# Mutations in a minibinder against an actinomycete biotin ligase

A glutamate, flanked along its β-strand by a serine and a pair of valines, marks the site examined here on biotin--[biotin carboxyl-carrier protein] ligase from Actinomycetes. Helices and loops make up much of the surrounding surface. All structures and outcomes below come from computational prediction of the interface, and none is measured.

Target sequence: MPPGIQEAAAWAALRQTAVAPQGPWARLDVVDRTGSTNADLAAAAADGAPDRTVLVAHHQDAGRGRRERTWESAPSEGLTFSVLLRPAEVPLQQWGWAPLIAGLALVVAMEDYRPAAGDAAVTAALKWPNDLLLGPAQRKGAGILSEVVDGGDGGHALVVGIGINVATPEAELPEGGTSLLAQSVRRSRPDVLGDVLATLASLDADWRAARGDAARAGLLAGYRRRCATLGSTVRVALPGDRQLDGVAEDIDDDGRLVVRGTDGALTTVSAGDVVHVRTVES

Starting binder, 68 residues: MARVKKVIRLDEDRMYVYVRREDLEETVSELYEEFSKYYRVRITIEPVPDYEGYEDADVVLVVTLEEL

The two are predicted to dock like this:
């Protein structure tokens, strides 16, 4: 069987297990190339695409990270996808949790992955607000971008874009990046996506069942346990060339980072206001 | 936008819009109605951080406008 046919079969097999009635997703589409999976799903949402639609692209030309950063990956090396959610049960005020929930889904899906040469699971953790960290050096393995979009019915929808460095060589990554393969974890893109989608659907269901109360859904506790930022000395870049230095002490009920400054004062910061968070050797 | 507490314009394409939760859905809808003819509107919803001092607002909308 030619290699291209084997890969197409693997994606088709994933669709069979991930999509209803066998799985929790309404639709899973795979395209060869697009400008942005988030933009494509935003347009699809305006045209009535259903809740829990997934779009995967093998190549993305104009992918965006948080605050206009560019995310790029070569075909067959990285995994680029977006999901469309219509969480009618969740007040719009609570939709800011979406990127944190996506980050949590990444860590939970991967925390039992094993390097080929070792018995210990790969180190997977969160850097607040929504960066996936992999390995003992805690390098960035994935990026997440969440957007509220026109739902096409007078309401709103949520598009969450995710890029995961699966087999991406470190030479092709920005400084401080890594991949599952660089951490000696050999998993195919369809298998990784399957694990992430199953976990995300479960966490999303818990979030909706709790009507967006992330603390009652257990999402806050799950996030705190996996957040490498907590306990670290941090420097938080804020708008207006301001900086906040201190110890990252907690994540509050709204998903804000609580920083204890050098003067002992507590300050909360929102993910949307943060340009950059740096952990200072701790 | 009757209940907007404050607007901070970061540049011609980006702004922060501060609102209370009871006004949130109407404000989001009005932003789309006002801008969607000429822009792709991207909105991120965040809680108001305590260093901003806008205690009368519950959320900040981070609005990005991209020309169509």
């Amino acid at each position: 069987m030619p290699p291209g046919i084997q890969e197409a079969a693997a994606w088709a097999a994933l669709r069979q297990t991930a999509v209803a009635p066998q799985g929790p997703w309404a639709r899973l589409d795979v395209v060869d190339r697009t400008g942005s999976t988030n933009a494509d799903l935003a347009a699809a949402a305006a045209d009535g695409a259903p809740d829990r639609t997934v779009l995967v692209a093998h190549h993305q030309d104009a992918g965006r990270g948080r605050r206009e950063r560019t995310w790029e990956s070569a075909p067959s090396e990285g995994l680029t996808f977006s999901v469309l959610l219509r969480p009618a049960e969740v007040p719009l005020q609570q939709w800011g949790w979406a990127p944190l929930i996506a980050g949590l889904a990444l860590v939970v899906a991967m925390e039992d992955y094993r390097p080929a040469a070792g018995d210990a699971a790969v180190t997977a953790a969160l850097k607040w607000p929504n960066d996936l960290l992999l390995g003992p050096a805690q390098r960035k393995g994935a990026g997440i971008l969440s957007e509220v979009v026109d739902g096409g019915d007078g309401g709103h929808a949520l598009v969450v874009g995710i890029g995961i460095n699966v087999a991406t060589p470190e030479a092709e990554l920005p400084e401080g990046g890594t991949s599952l393969l660089a951490q000696s974890v050999r998993r195919s893109r369809p298998d990784v996506l399957g694990d992430v989608l199953a976990t995300l659907a479960s966490l999303d269901a818990d979030w909706r069942a709790a009507r967006g109360d992330a603390a009652r859904a257990g999402l806050l506790a799950g996030y705190r346990r996996r957040c490498a930022t907590l306990g670290s000395t941090v420097r938080v870049a804020l708008p207006g060339d301001r900086q906040l230095d201190g110890v990252a002490e907690d994540i509050d009920d709204d998903g804000r980072l609580v920083v204890r400054g050098t003067d002992g004062a507590l300050t909360t910061v929102s993910a949307g206001d943060v340009v950059h968070v740096r952990t200072v050797e701790s | 936008m009757a209940r907007v507490k404050k607007v901070i314009r970061l540049d011609e394409d980006r702004m922060y819009v501060y609102v209370r939760r009871e006004d949130l859905e109407e404000t989001v809808s009005e932003l789309y109605e006002e801008f969607s003819k000429y822009y792709r509107v991207r909105i991120t919803i965040e809680p108001v951080p305590d260093y901003e001092g806008y205690e009368d607002a519950d959320v900040v909308l981070v609005v990005t406008l991209e020309e169509l």

Each mutation is made in the binder and compared with the working design, the best sequence up to that point. The starting binder has no reliably predicted position on the target.

## Design 1: Ile43Val

Ile43, in the binder's third strand, has no assignable target contacts. Shortening it to valine leaves the score essentially level. The complex stays unresolved, and isoleucine is retained.

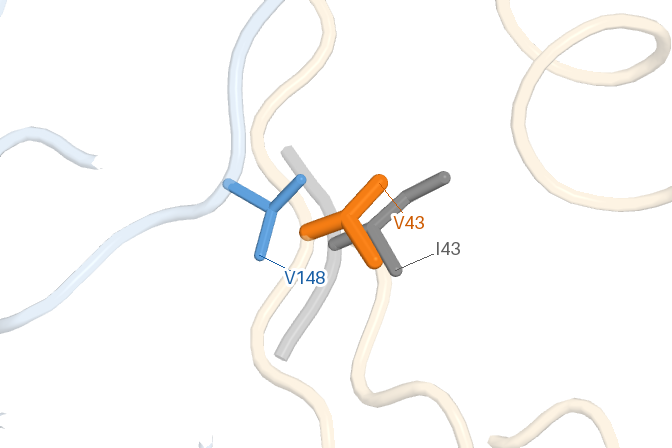
Ile43Val near target Val148, with the old side chain in gray, the new one in orange and target residues in blue. Each close-up shows one of several predicted models, with close polar atoms joined by dashes; the text counts only contacts that most of the models share.

## Design 2: Tyr51Glu

Tyr51 is a loop residue with no established partner. Glutamate here scores below the working design. It trades an aromatic ring for a charge, but no dependable pose emerges to explain the loss.

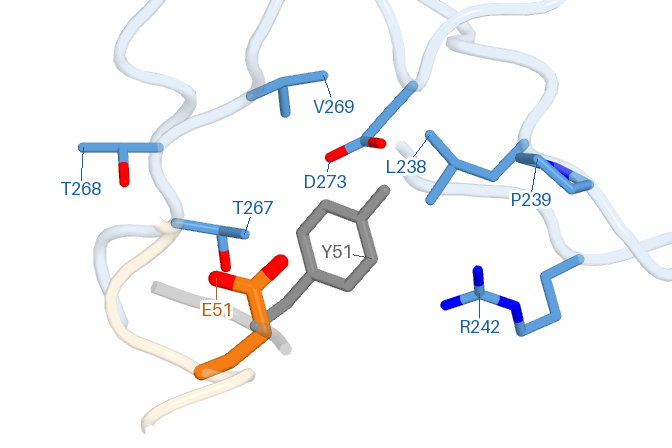
Tyr51Glu with target residues including Leu238, Pro239 and Arg242.

## Design 3: Arg21Met

Arg21 lies in the first helix, its contacts likewise unknown. The calculation disfavors methionine, which removes the positive charge and leaves the binder's placement uncertain. Arginine stays.

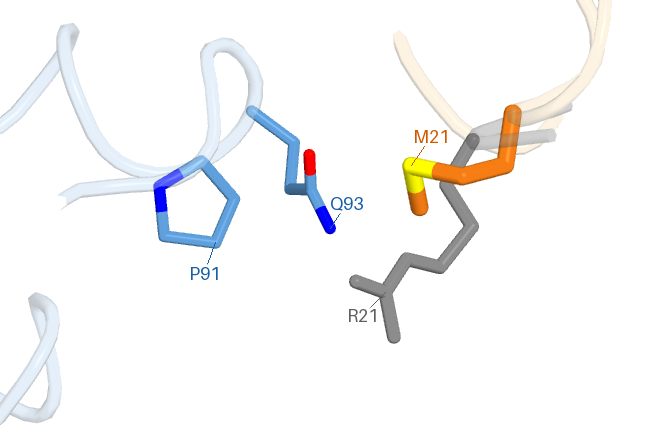
Arg21Met with target Pro91 and Gln93.

## Design 4: Arg42Asn

Arg42 belongs to the third strand and cannot yet be paired with any target residue. With the shorter, neutral asparagine, computed binding goes down. Neither version docks convincingly, so the cause is open.

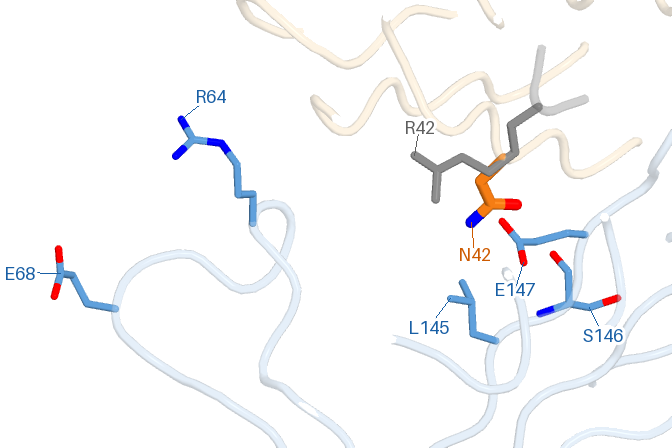
Arg42Asn with target residues including Leu145, Ser146 and Glu147.

## Design 5: Glu46Lys

Glu46, farther along that strand, also has no known contacts. Reversing its charge is expected to reduce affinity. The model again fails to settle on a pose, and the mutation is dropped.

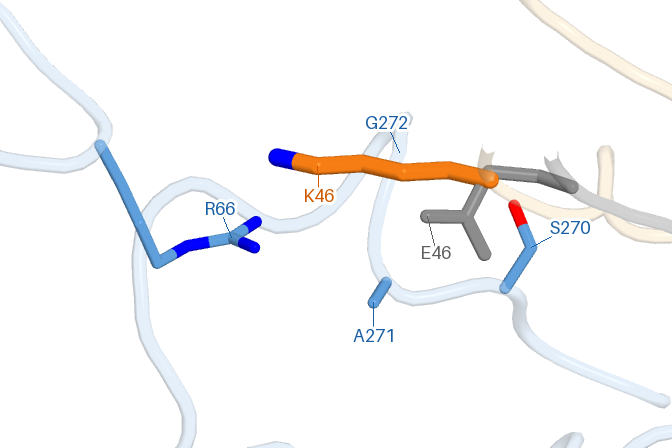
Glu46Lys with target Arg66, Ser270, Ala271 and Gly272.

## Design 6: Leu24His

Leu24 is a hydrophobic residue of the first helix, with no defined target neighbors. Histidine scores below it. The more polar side chain yields no trustworthy complex to interpret.

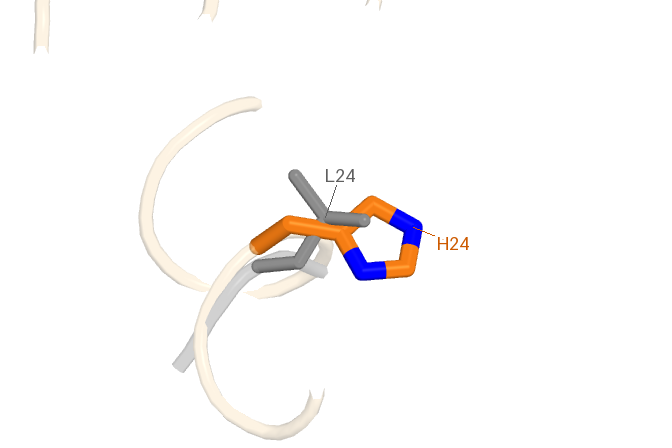
Leu24His, with the old binder laid onto the new pose and no target residue close enough to draw.

## Design 7: Ile43Lys

Strand residue Ile43, still without assigned contacts, becomes lysine. This mutation is disfavored by the calculation, and docking remains uncertain. Since valine is tolerated, the position may prefer a β-branched hydrophobic residue, a type well suited to strands.

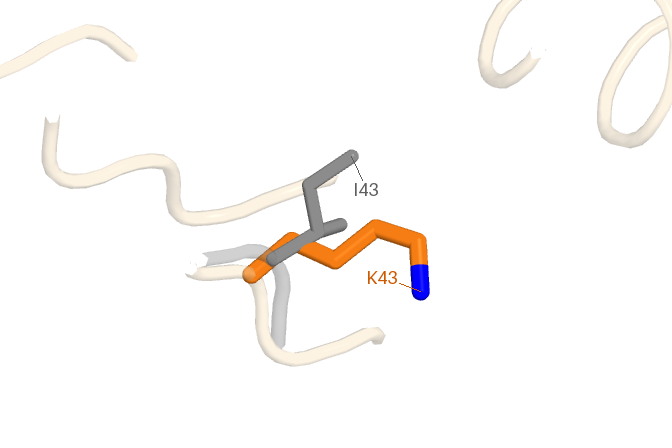
Ile43Lys, with the old binder laid onto the new pose and no target residue near enough to show.

## Design 8: Leu24Lys

Leu24, whose partners remain undefined, is replaced with lysine. Computed binding falls, and the pose is still unreliable. Both histidine and lysine sacrifice hydrophobic surface, which could matter to either the fold or the interface. The starting sequence remains the working design.

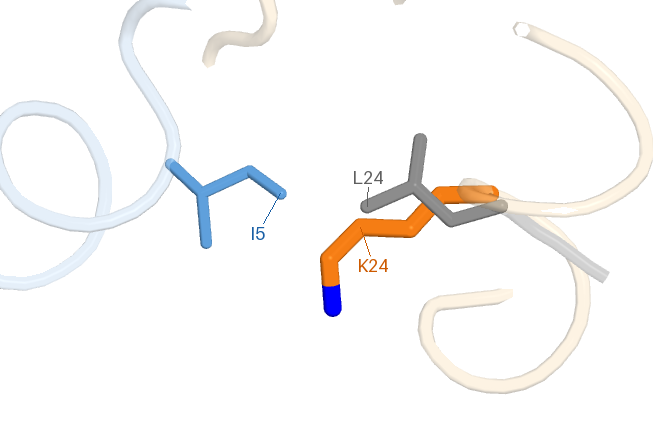
Leu24Lys near target Ile5, with the old binder laid onto the new pose.

## Design 9: Thr44Ala

Thr44, in the third strand, has no contacts that can be trusted. Alanine is expected to enhance affinity greatly, and this becomes the working design.

The binder now takes a well-defined position, with Ala44 just grazing target Leu145, Ser146 and Glu147. So slight a contact is unlikely to supply the gain itself. More plausibly, removing threonine's branch and hydroxyl lets the binder's strand approach the target's strand closely.

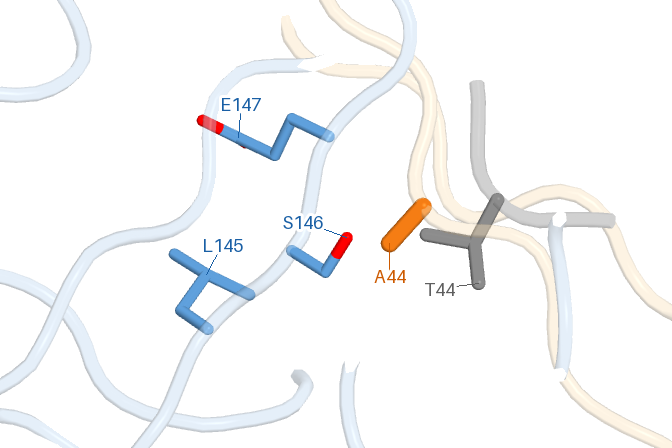
Thr44Ala with target Leu145, Ser146 and Glu147.

## Design 10: Arg42Glu

In the docked working design, binder Arg42 forms a salt bridge with target Glu147 and rests against Ala39, Ala42 and Val149. Glutamate scores far below it, and the defined pose is lost. The likely cause is that an attractive charge pair becomes a repulsive one. Asparagine, tried earlier, also lacks the positive charge and the reach. Arginine is kept.

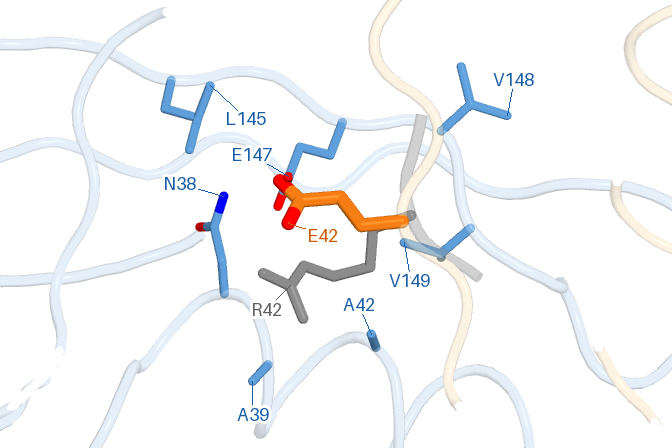
Arg42Glu laid onto the earlier design's pose, with target residues including Ala39, Ala42, Glu147 and Val149.

## Design 11: Arg40Pro

Binder Arg40, in the third strand, lies against Ala42 and Ala43 of a target helix. Proline sends computed binding sharply down, and the complex is no longer reliably predicted. Proline cannot reach as far and lacks a backbone NH, so it may both forfeit the contact and distort the strand.

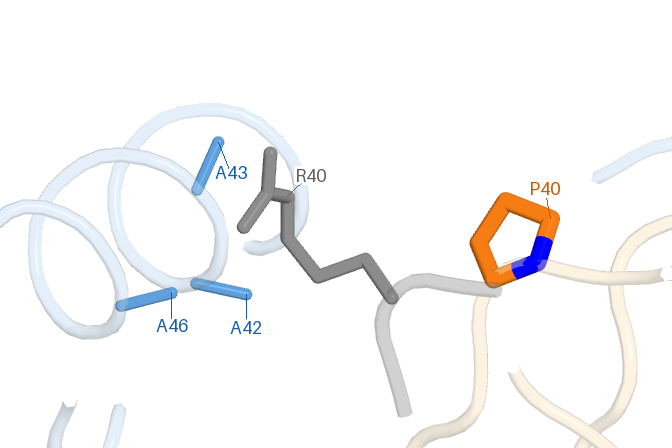
Arg40Pro with target Ala42, Ala43 and Ala46.

## Design 12: Arg40Tyr

The same arginine, covering target Ala42 and Ala43, is changed to tyrosine. The calculation strongly disfavors this too, and the binder loses its placement. Tyrosine suits strands, so backbone distortion is an unlikely explanation for both results. Arginine's flexible, charged chain may fit this helix surface in a way neither ring can, and it is retained.

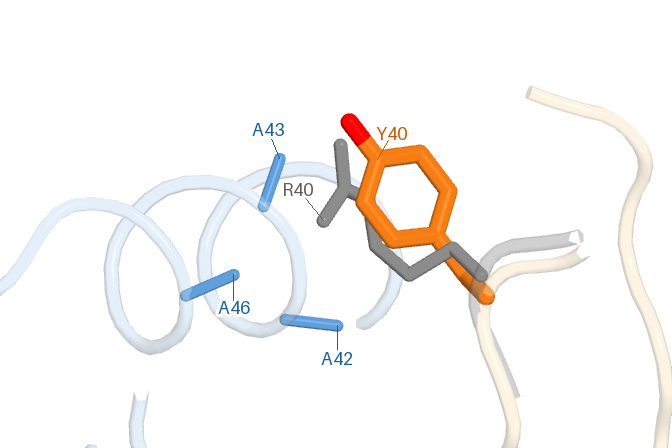
Arg40Tyr with target Ala42, Ala43 and Ala46.

## Design 13: Ser29Asn

Ser29, in the first helix, only brushes target His156. The asparagine variant scores above the working design and replaces it.

Asn29 hydrogen-bonds to His156, probably because its amide reaches farther than serine's hydroxyl. Elsewhere, binder Pro49 gains contact with target Asp273, while binder Asp50 loses a salt bridge to Arg256 and a hydrogen bond to Thr268. The gain is therefore a net effect, and the new bond may be only part of it.

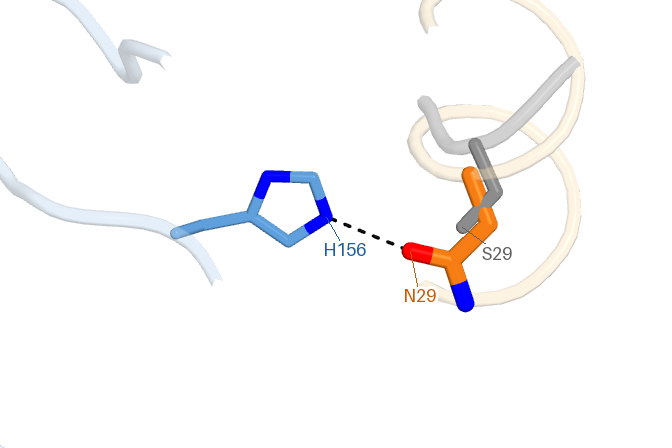
Ser29Asn with target His156.

## Design 14: Asp13Gln

Loop residue Asp13 makes no persistent contact with the target. Glutamine leaves computed binding about the same and finds no steady partner either. Binder Arg14 gains packing and a salt bridge with target Glu68, while Pro49 loses its contact with Asp273, and these shifts may offset each other. The mutation is not carried forward.

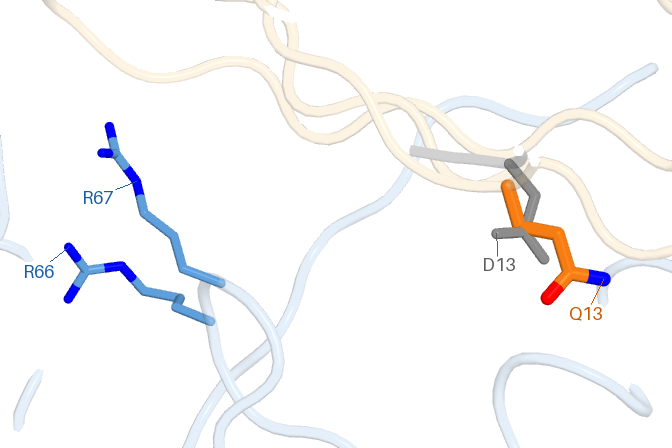
Asp13Gln with target Arg66 and Arg67.

## Design 15: Val41Asn

Val41, in the third strand, lightly touches target Val148, Val149 and Asp150. Asparagine is expected to reduce affinity severely, and no credible pose survives. Such light contacts hardly explain a loss this large. Valine may instead support the strand's shape and its packing within the binder, roles for which polar asparagine is poorly suited. Valine stays.

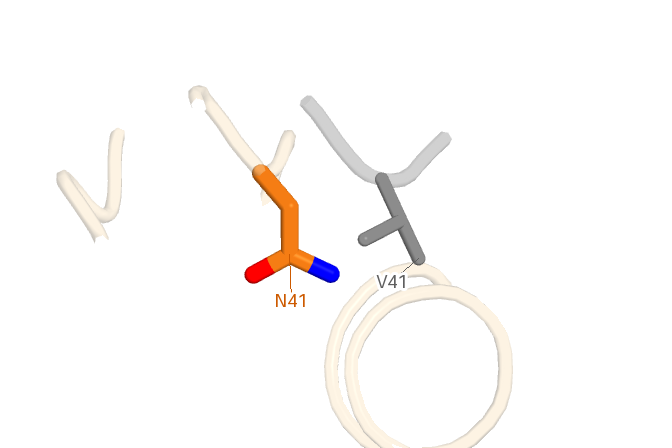
Val41Asn, with no target residue close enough to draw.

## Design 16: Tyr32Met

Tyr32, in the first helix, hydrogen-bonds to the target backbone at Val148, Val149 and Asp150, and lies against Val149, Asp150 and His156. With methionine, computed binding goes up, and the mutation is adopted.

Met32 gives up those hydrogen bonds and the His156 contact, and nestles against Val148, Val149 and Asp150. A flexible nonpolar chain may fit this valine-rich stretch better than a rigid ring, and it avoids burying a hydroxyl.

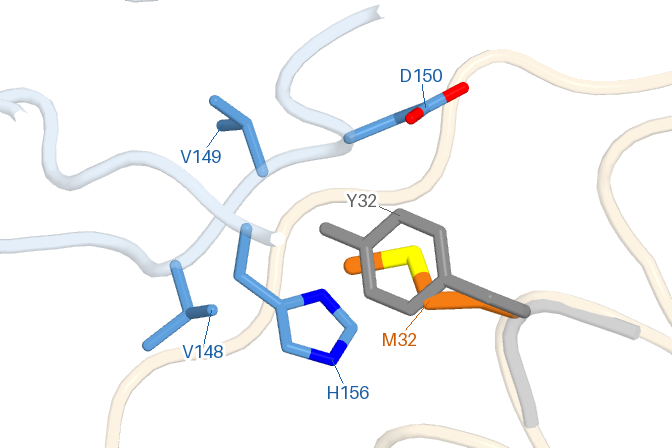
Tyr32Met with target Val148, Val149, Asp150 and His156.

## The resulting binder

The best design is Thr44Ala + Ser29Asn + Tyr32Met. It scores far above the starting sequence, and its interface is predicted with confidence.

Final sequence: MARVKKVIRLDEDRMYVYVRREDLEETVNELMEEFSKYYRVRIAIEPVPDYEGYEDADVVLVVTLEEL

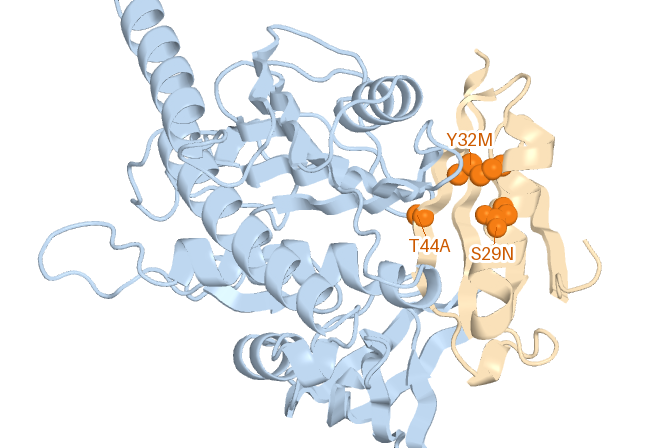
The whole final complex, with the target in pale blue, the binder in pale orange and side chains that differ from the start as orange spheres.

## What the predictions favor at this site

The predictions favor a binder strand lying against the target's Leu145–Asp150 strand, with backbone hydrogen bonding between binder Ile43 and target Val148. Along the binder strand they favor small alanine at 44, arginine at 42 opposite target Glu147, and arginine at 40 over the target's helical alanines. Branched hydrophobic residues suit 41 and 43, and binder Ile45 covers target Gly96 and Val148.

On the binder's helix, methionine is preferred at 32 beside the target's valines, and asparagine at 29 facing His156. Binder Leu24, Glu25 and Val28 gather around target Leu92, while Arg21 contacts Gln93 and forms a salt bridge with Asp254. At the strand's far end, binder Glu46, Pro47 and Pro49 meet the target's Val269–Asp273 segment, and Tyr51 rests on Leu238. These contacts fit the losses at 21, 24, 46 and 51, although those mutations were tested before the binder had a reliable pose and are weaker evidence.

The calculations most strongly disfavor threonine at 44, glutamate at 42, proline or tyrosine at 40, and asparagine at 41. They also suggest that fit can outweigh polar contacts, since methionine at 32 is favored despite losing tyrosine's hydrogen bonds.